Q: The target is a GntR-family transcriptional regulator from Mycolicibacterium smegmatis: MLPDLSVNRSTTVERVSDALRAAVLSGELTPGTPLREVDLAERMKVSRGSVREALVRLSDEGLLRRTSFRGVEVKQLTADEIRDLFVVRKLIELTAVDAAGTAGAAALAELRRAVDEFGQAIRTGAAVDRNRADMFVHITLVGLLNSPRLSRIHGELMSELQLALVSQYRDSTILPGTELTNRHEEFLRMLLDGDTVGAREQLERRLDLAQRLLLGTADPGEN

The starting design is a 93-residue minibinder: MAEVLEELSEEEREAVERLVRKIFGDGEDEESREKIREFYEDVDKMGDAFLRIVRRAVRAGLDDEELAERLYDLFKRLGLNPRITYAIFAYLI

Folding the sequences together gives this model.
């Protein structure tokens, strides 16, 4: 590796990626929507190469799925994929709680900051912001394992989860004045008090509840 | 005022109204009032299905979160207003 790698940022690819990511996560581009390079390039007034590269980036982020040779669509998780996502979440996140019992003050301060950001997000009224801030708390928790590989794998799962939530609650807002419990505050308090067992149990119950709500109740005949 | 609420007992109506306040606020600002209106419009469309859920929950002594979970399932299954469904989800999570 010999050359100076200071290159022009490819602002076109970044702008296309940012615009598509925002449209996907807002639900403007709904799960299952096919994304065609030619159509996007024409609409966005950019080259097909820039669109192609942006679509690759979003696929790597977990937001898009290949459907055929060179076909791409906004990812839509099946019920089985949601179940599997939560198996992995529990393994990684509950292990991270165990690590929090020996975490240093700096690491717990990062978690405090993430919990505070979530508290602010539930006041803004935008579901997208609330969901992103919620997932950031979990990402920060997993960061306590100090494993960039685990953080990357978990981060892709969180992107898929964010997309699954959008597909079910597009254009939703959190209402001003609602009595939303910041359940991350209680979780963090348990960790700060050294109650790692209580924190683990609380997180596992919340993960199980979230999975149940995303999958929904069985059809009327299954109750 | 929702027509369906007139068929509930006082205790049942209080349980619904308390939960509505927790999820959608007390109606003192425009967005809170709009969501409360949307909720009750959906409730009126659900009719007997809503009544049965509330009656069973109160009879069983379910708390606000347990009632909310039952209502979430109903709203999600019927799909009338995803924004209301998400508000209940956010309350639960």
């Amino acid at each position: 590796m010999l050359p100076d790698l200071s290159v022009n940022r490819s602002t076109t690819v970044e702008r296309v990626s940012d615009a598509l990511r925002a449209a996907v996560l807002s639900g403007e581009l709904t799960p299952g929507t096919p994304l065609r390079e030619v159509d996007l390039a024409e609409r966005m007034k950019v080259s097909r190469g820039s669109v192609r590269e942006a679509l690759v980036r979003l696929s790597d982020e977990g937001l898009l799925r290949r459907t055929s040779f060179r076909g791409v669509e906004v990812k839509q998780l099946t019920a089985d994929e949601i179940r599997d996502l939560f198996v992995v979440r529990k393994l990684i996140e509950l292990t991270a709680v165990d690590a929090a019992g020996t975490a240093g003050a700096a690491a717990l301060a990062e978690l405090r900051r993430a919990v505070d950001e979530f508290g602010q997000a539930i006041r803004t009224g935008a579901a997208v912001d609330r969901n992103r801030a919620d997932m950031f708390v979990h990402i920060t928790l997993v960061g306590l394992l100090n494993s960039p590989r685990l953080s990357r794998i978990h981060g892709e799962l969180m992107s898929e989860l964010q997309l699954a939530l959008v597909s079910q609650y597009r254009d939703s807002t959190i209402l001003p004045g609602t009595e939303l419990t910041n359940r991350h505050e209680e979780f963090l308090r348990m960790l700060l008090d050294g109650d790692t067992v209580g924190a683990r149990e609380q997180l596992e119950r919340r993960l199980d509840l979230a999975q149940r709500l995303l999958l929904g109740t069985a059809d009327p005949g299954e109750n | 005022m929702a027509e369906v609420l007139e068929e509930l007992s006082e205790e049942e109506r209080e349980a619904v109204e308390r939960l509505v306040r927790k999820i959608f606020g007390d109606g003192e600002d425009e967005e809170s009032r709009e969501k409360i209106r949307e909720f009750y419009e959906d409730v009126d469309k659900m009719g007997d299905a809503f009544l049965r859920i509330v009656r069973r929950a109160v009879r069983a002594g379910l708390d606000d979160e347990e009632l909310a979970e039952r209502l979430y399932d109903l709203f999600k299954r019927l799909g009338l207003n995803p924004r209301i469904t998400y508000a209940i989800f956010a309350y639960l999570i």

How does it sit?

A: Mainly on its fifth and sixth helices. Binder E65 and E69 form salt bridges with target R183 and R212, while Y72, F89, L92 and I93 gather around target L213. Binder Y86 lies against target A127 and Y169, and E31 and K35 reach target loop residue L175. Every residue numbered above 100 here is the target's. All structures and effects on binding are a model's informed guesses, with nothing measured.

Q: What do K35→E, E69→K and L92→M do together?

A: They are predicted to diminish binding sharply. The model cannot place this variant reliably. In the parent, meaning the best design so far, E69 pairs with target R212, so a lysine there might be repelled, though any of the swaps could be responsible.

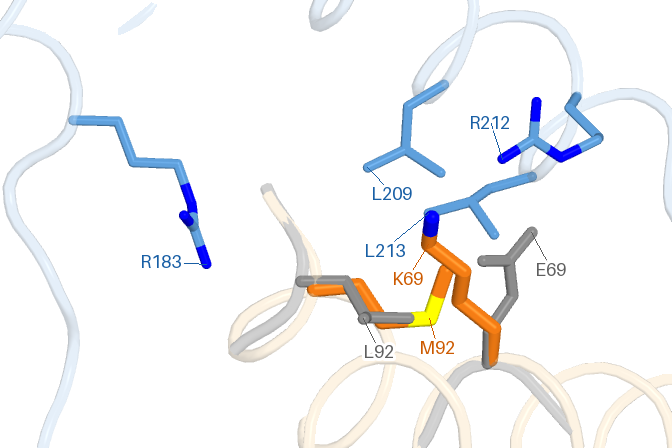
L92→M and E69→K, overlaid on the parent's pose near target R183, L209, R212 and L213, with old side chains gray, new ones orange and target residues blue. Here and below, any dashes link polar atoms that lie close in one sampled model; some don't hold up in repeat predictions, and the text doesn't count them.

Q: And E31→R, D73→E and L92→A?

A: Predicted affinity decreases steeply, again with no dependable pose. Alanine would offer target L213 much less greasy surface than leucine, but the other swaps also alter contacts, with target L175, P176 and T217.

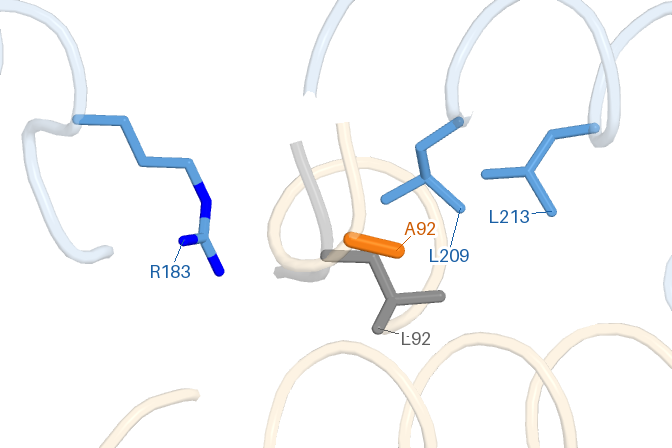
L92→A beside target R183, L209 and L213.

Q: How about M46→E, D73→F and R77→E?

A: This is expected to be a stronger binder, and becomes the parent. F73 trades aspartate's hydrogen bond to target T217 for packing against R212 and L213, and binder L92 picks up target L209. Position 77 leaves target P220, while 46 stays clear of the interface. The added hydrophobic cover plausibly helps, though it is not tested alone.

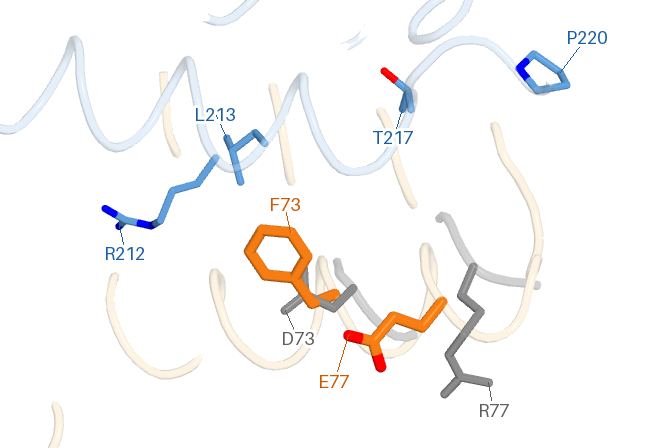
D73→F and R77→E with target R212, L213, T217 and P220.

Q: What comes of E31→Q with Y86→W?

A: Predicted affinity is essentially unchanged, so the parent stays. Tryptophan loses the hydrogen bond to target N131 and the contact with I174, but keeps A127, Y169 and S172 and adds R130. Q31 only grazes target L175. Position 86 seems to have room for a larger ring.

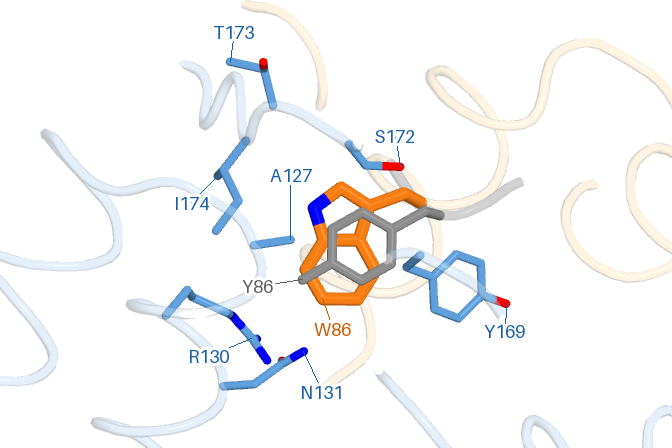
Y86→W among target A127, R130, N131, Y169, S172 and I174.

Q: What about S32→M and K76→W?

A: By the model, this variant is less likely to bind. W76 rests on target T217 but lacks lysine's hydrogen bond to Q168, and M32 hardly reaches the target. The binder shifts, breaking the hydrogen bonds from Y72 to target L213 and from L92 to target R183. The bulky indole may be what displaces it.

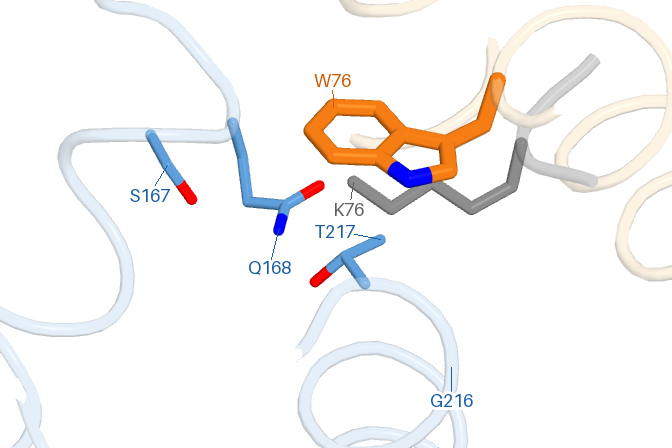
K76→W near target S167, Q168, G216 and T217.

Q: And S32→W, K76→S and R83→Q?

A: Binding is predicted to stay about level, and the parent is kept. S76 has no lasting target contact, W32 skims target L175, and Q83 settles against target S172. Lysine's bond to Q168 thus looks dispensable, which favors crowding as the explanation for the previous step.

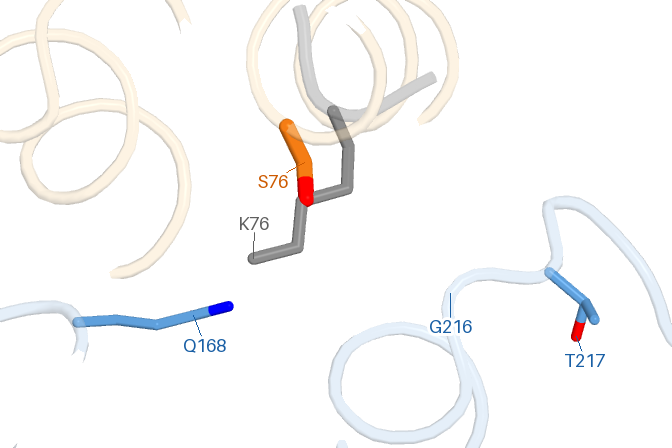
K76→S near target Q168, G216 and T217.

Q: What happens with E31→K and K35→F?

A: The pair is predicted to boost binding, and both carry forward. F35 gives up a hydrogen bond to the backbone of target T173 and lies against L175 and P176, while K31 moves from L175 to I174. Binder E65 also gains a salt bridge to target R206. An aromatic ring should suit this nonpolar stretch of loop, but the swaps' contributions cannot be separated.

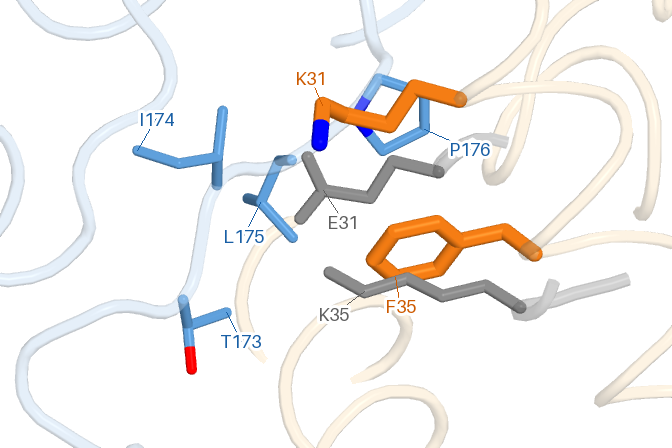
K35→F and E31→K along target T173, I174, L175 and P176.

Q: What do R21→N, E66→Q and F89→K give?

A: A much weaker binder is expected. F89 nestles against target L165 and L213, whereas K89 hydrogen-bonds to Q168 instead, and binder Y86 loses target Y169. Positions 21 and 66 have little or no target contact, so putting a charge in place of that hydrophobic ring is the likeliest cause.

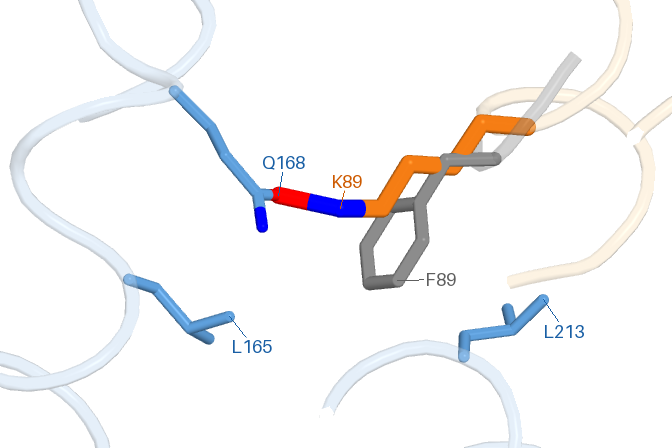
F89→K with target L165, Q168 and L213.

Q: How do Y72→L and A90→V fare?

A: Predicted affinity falls a long way. L72 still touches target L213 but cannot make tyrosine's hydrogen bonds to Q168 and the L213 backbone. V90 keeps target R130 and adds L175, yet binder I93 comes off L213. Either the missing ring or the branched valine could spoil the fit.

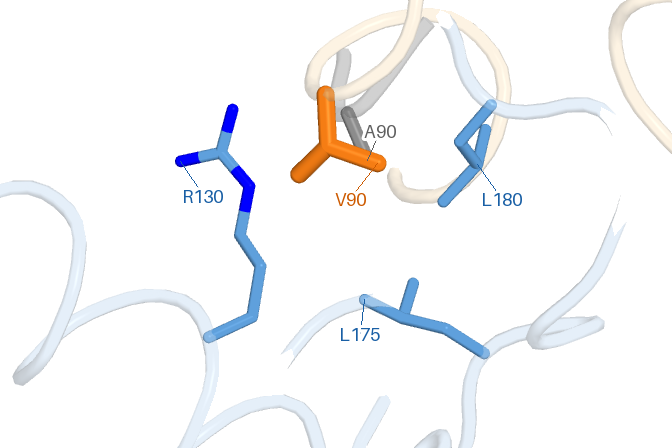
A90→V near target R130, L175 and L180.

Q: And R70→A, Y86→A and Y91→F?

A: These are predicted to diminish binding. Y86 spreads across target A127, Q168, Y169, T173 and L175, and alanine retains only Y169. F91 preserves its backbone bond to target R183, and position 70 makes no lasting contact. Since tryptophan is tolerated at 86, lost bulk is a reasonable explanation.

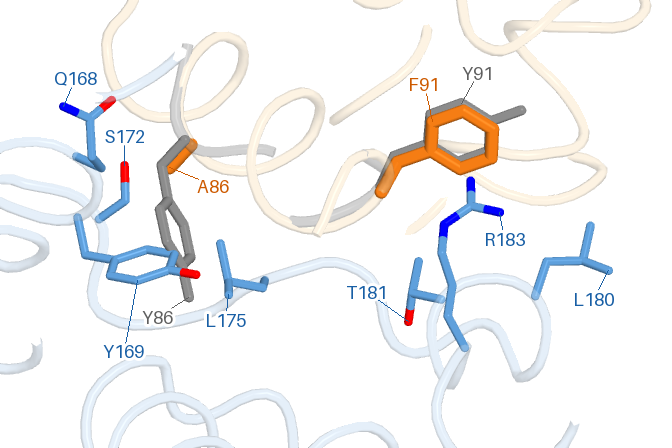
Y86→A and Y91→F with target Q168, Y169, L175, L180, T181 and R183.

Q: What about D42→S, Y72→F and F73→N?

A: The model finds this about as likely to bind as the parent, which stays. F72 keeps target L213 without the hydrogen bonds, hinting that the ring matters more than its hydroxyl. N73 sheds nearly all of phenylalanine's packing, and 42 is away from the target. A new bond from binder K76 to the backbone of target L214 may compensate, but F73 does not appear indispensable.

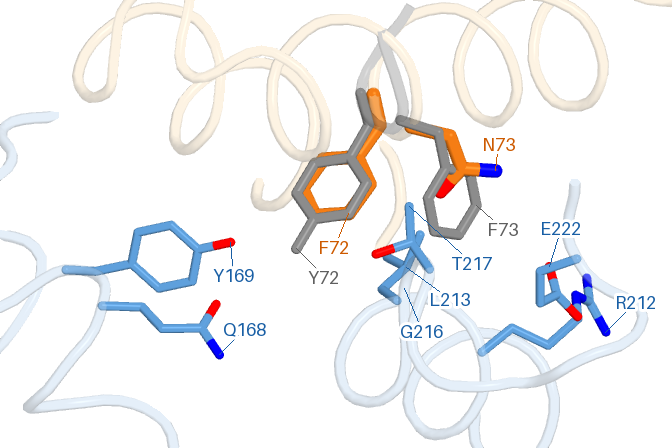
F73→N and Y72→F with target Q168, Y169, L213, G216 and T217.

Q: What follows from F24→W, E65→I and L92→T?

A: Predicted affinity decreases greatly. I65 cannot form the salt bridges to target R183 and R206, and T92 loses its backbone bonds to both, plus its packing on L209. W24 reaches target L180, but the binder shifts and F35 leaves target L175 and P176. Losing the grip on those arginines probably contributes.

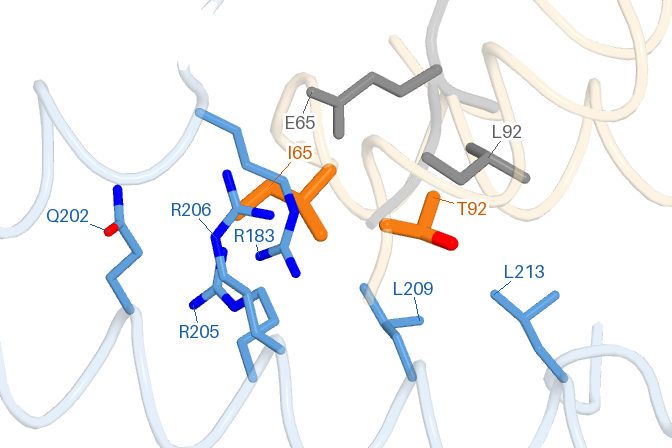
L92→T and E65→I with target R183, R206, L209 and L213.

Q: And D29→S, E77→R and I93→T?

A: Predicted affinity increases, making this the parent. At the binder's tip, I93 lies against target A210 and L213, whereas T93 hydrogen-bonds to R130. Binder Y72 also regains a bond to target Y169. Neither S29 nor the restored R77 holds a target contact, so threonine is the visible candidate, although the changes in charge could matter too.

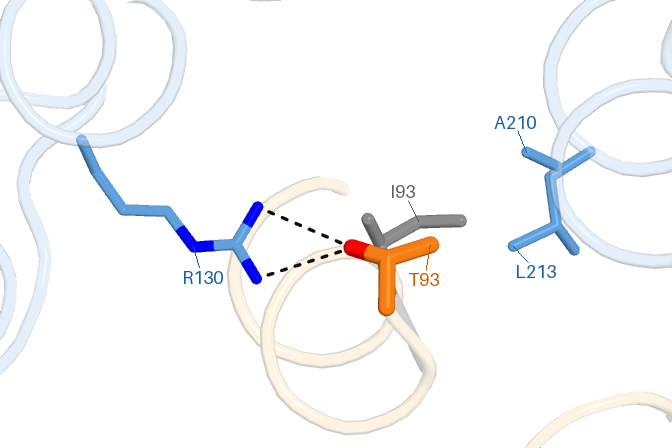
I93→T with target R130, A210 and L213.

Q: What is the effect of F24→P and A90→L?

A: The result is far less likely to bind, by the model. L90 still touches target R130 but loses its backbone bond there, and binder T85 slips off target Y169. Leucine may be too large, as valine may have been, while proline at 24 could distort the binder's second helix.

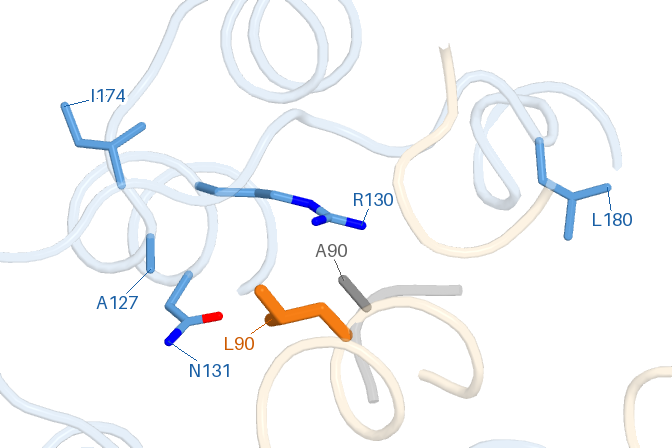
A90→L among target A127, R130, N131, I174 and L180.

Q: How about I23→Q and E69→W?

A: They are predicted to diminish binding severely. W69 exchanges the salt bridge to target R212 and contact with L209 for packing on L213. The binder moves, and Y72 loses its bond to the L213 backbone. Position 23 only brushes the target, so the lost charge pair is suspect, though glutamine might also unsettle the binder's fold.

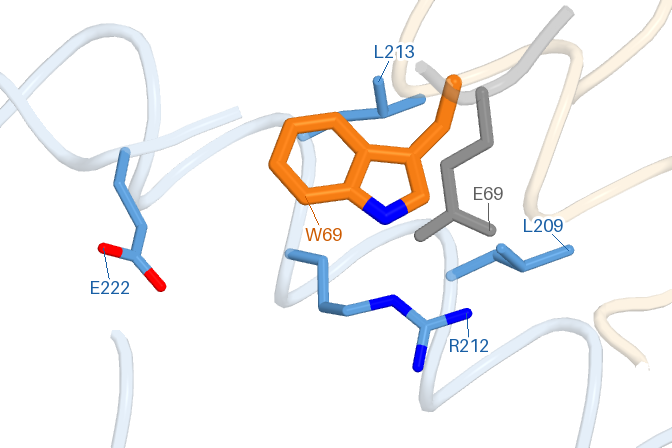
E69→W with target L209, R212, L213 and E222.

Q: And I23→A, Y86→F and L92→K?

A: This is expected to be a far weaker binder, and no reliable pose emerges. Lysine would bring a positive charge close to target L213 and R183, phenylalanine lacks the hydroxyl that bonds to target N131, and alanine trims the binder's second helix. Any of these could contribute.

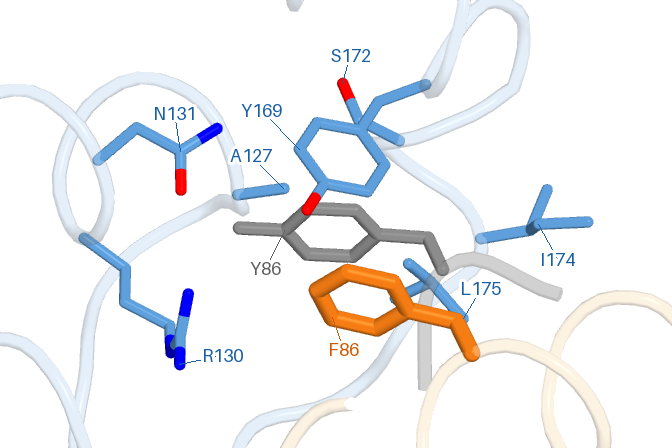
Y86→F among target A127, R130, N131, Y169, S172 and I174.

Q: What do K22→Y, F24→K and E69→H do?

A: Predicted affinity plunges, and the pose becomes uncertain. Histidine removes the negative partner of target R212. Positions 22 and 24 merely skim the target's loop, although a lysine replacing F24 might destabilize the binder itself.

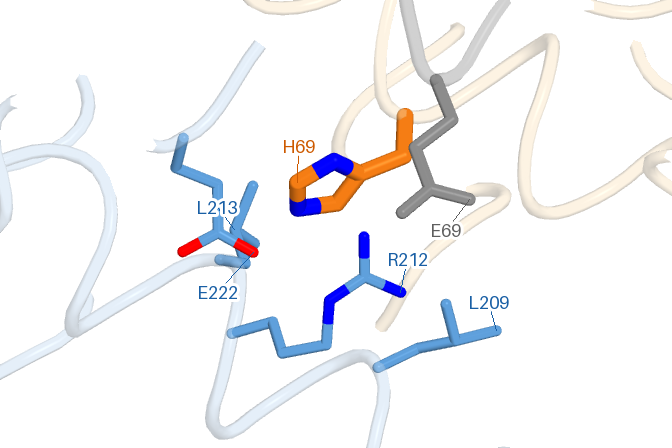
E69→H with target L209, R212, L213 and E222.

Q: And K22→Y with G25→H and T85→L?

A: The model makes binding much less likely and finds no trustworthy pose. In the parent, T85 sits against target Y169, while K22 and G25 lightly touch the loop around target E179 and T178. Larger side chains might crowd these spots, but the contacts do not settle the cause.

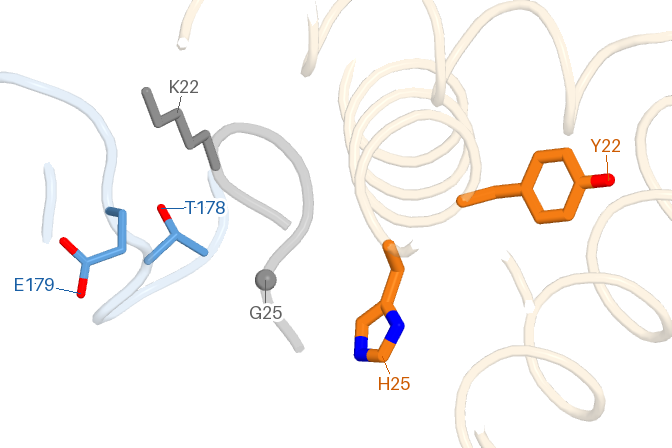
K22→Y and G25→H, overlaid on the parent's pose near target T178 and E179.

Q: Which design comes out best?

A: The one carrying D29→S, E31→K, K35→F, M46→E, D73→F and I93→T, with R77 back as it began. It is expected to be a much stronger binder than the start, and its interface is confidently modelled: MAEVLEELSEEEREAVERLVRKIFGDGESEKSREFIREFYEDVDKEGDAFLRIVRRAVRAGLDDEELAERLYFLFKRLGLNPRITYAIFAYLT

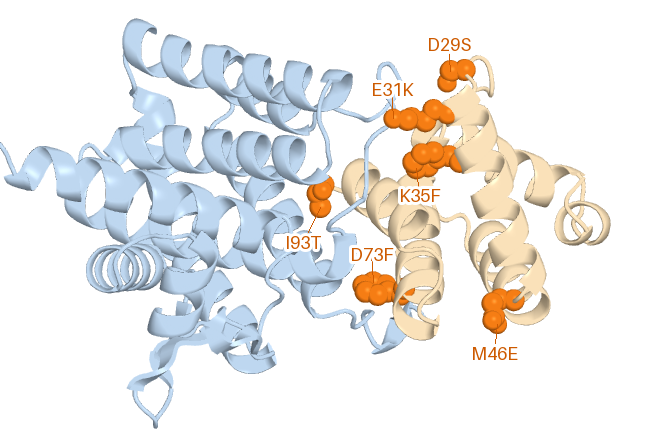
The final complex, with the target pale blue, the binder pale orange and side chains that differ from the start as orange spheres.

Q: So what does this target want from a binder?

A: The predictions favor hydrophobic cover around target L213, from an aromatic ring at binder 72, phenylalanine at 89 and leucine at 92. F73 extends that cover but seems replaceable. Beside it, they favor glutamates at 65 and 69 facing target R183 and R212, and a large aromatic at 86 against target A127 and Y169. F35 with K31 suits the loop at target L175, while a small A90 and a polar T93 suit target R130.

They disfavor removing those glutamates, replacing L92, putting lysine at 89, shrinking 86 to alanine, and adding bulk at 76 or 90. Because every step combines swaps, each of these preferences remains an inference.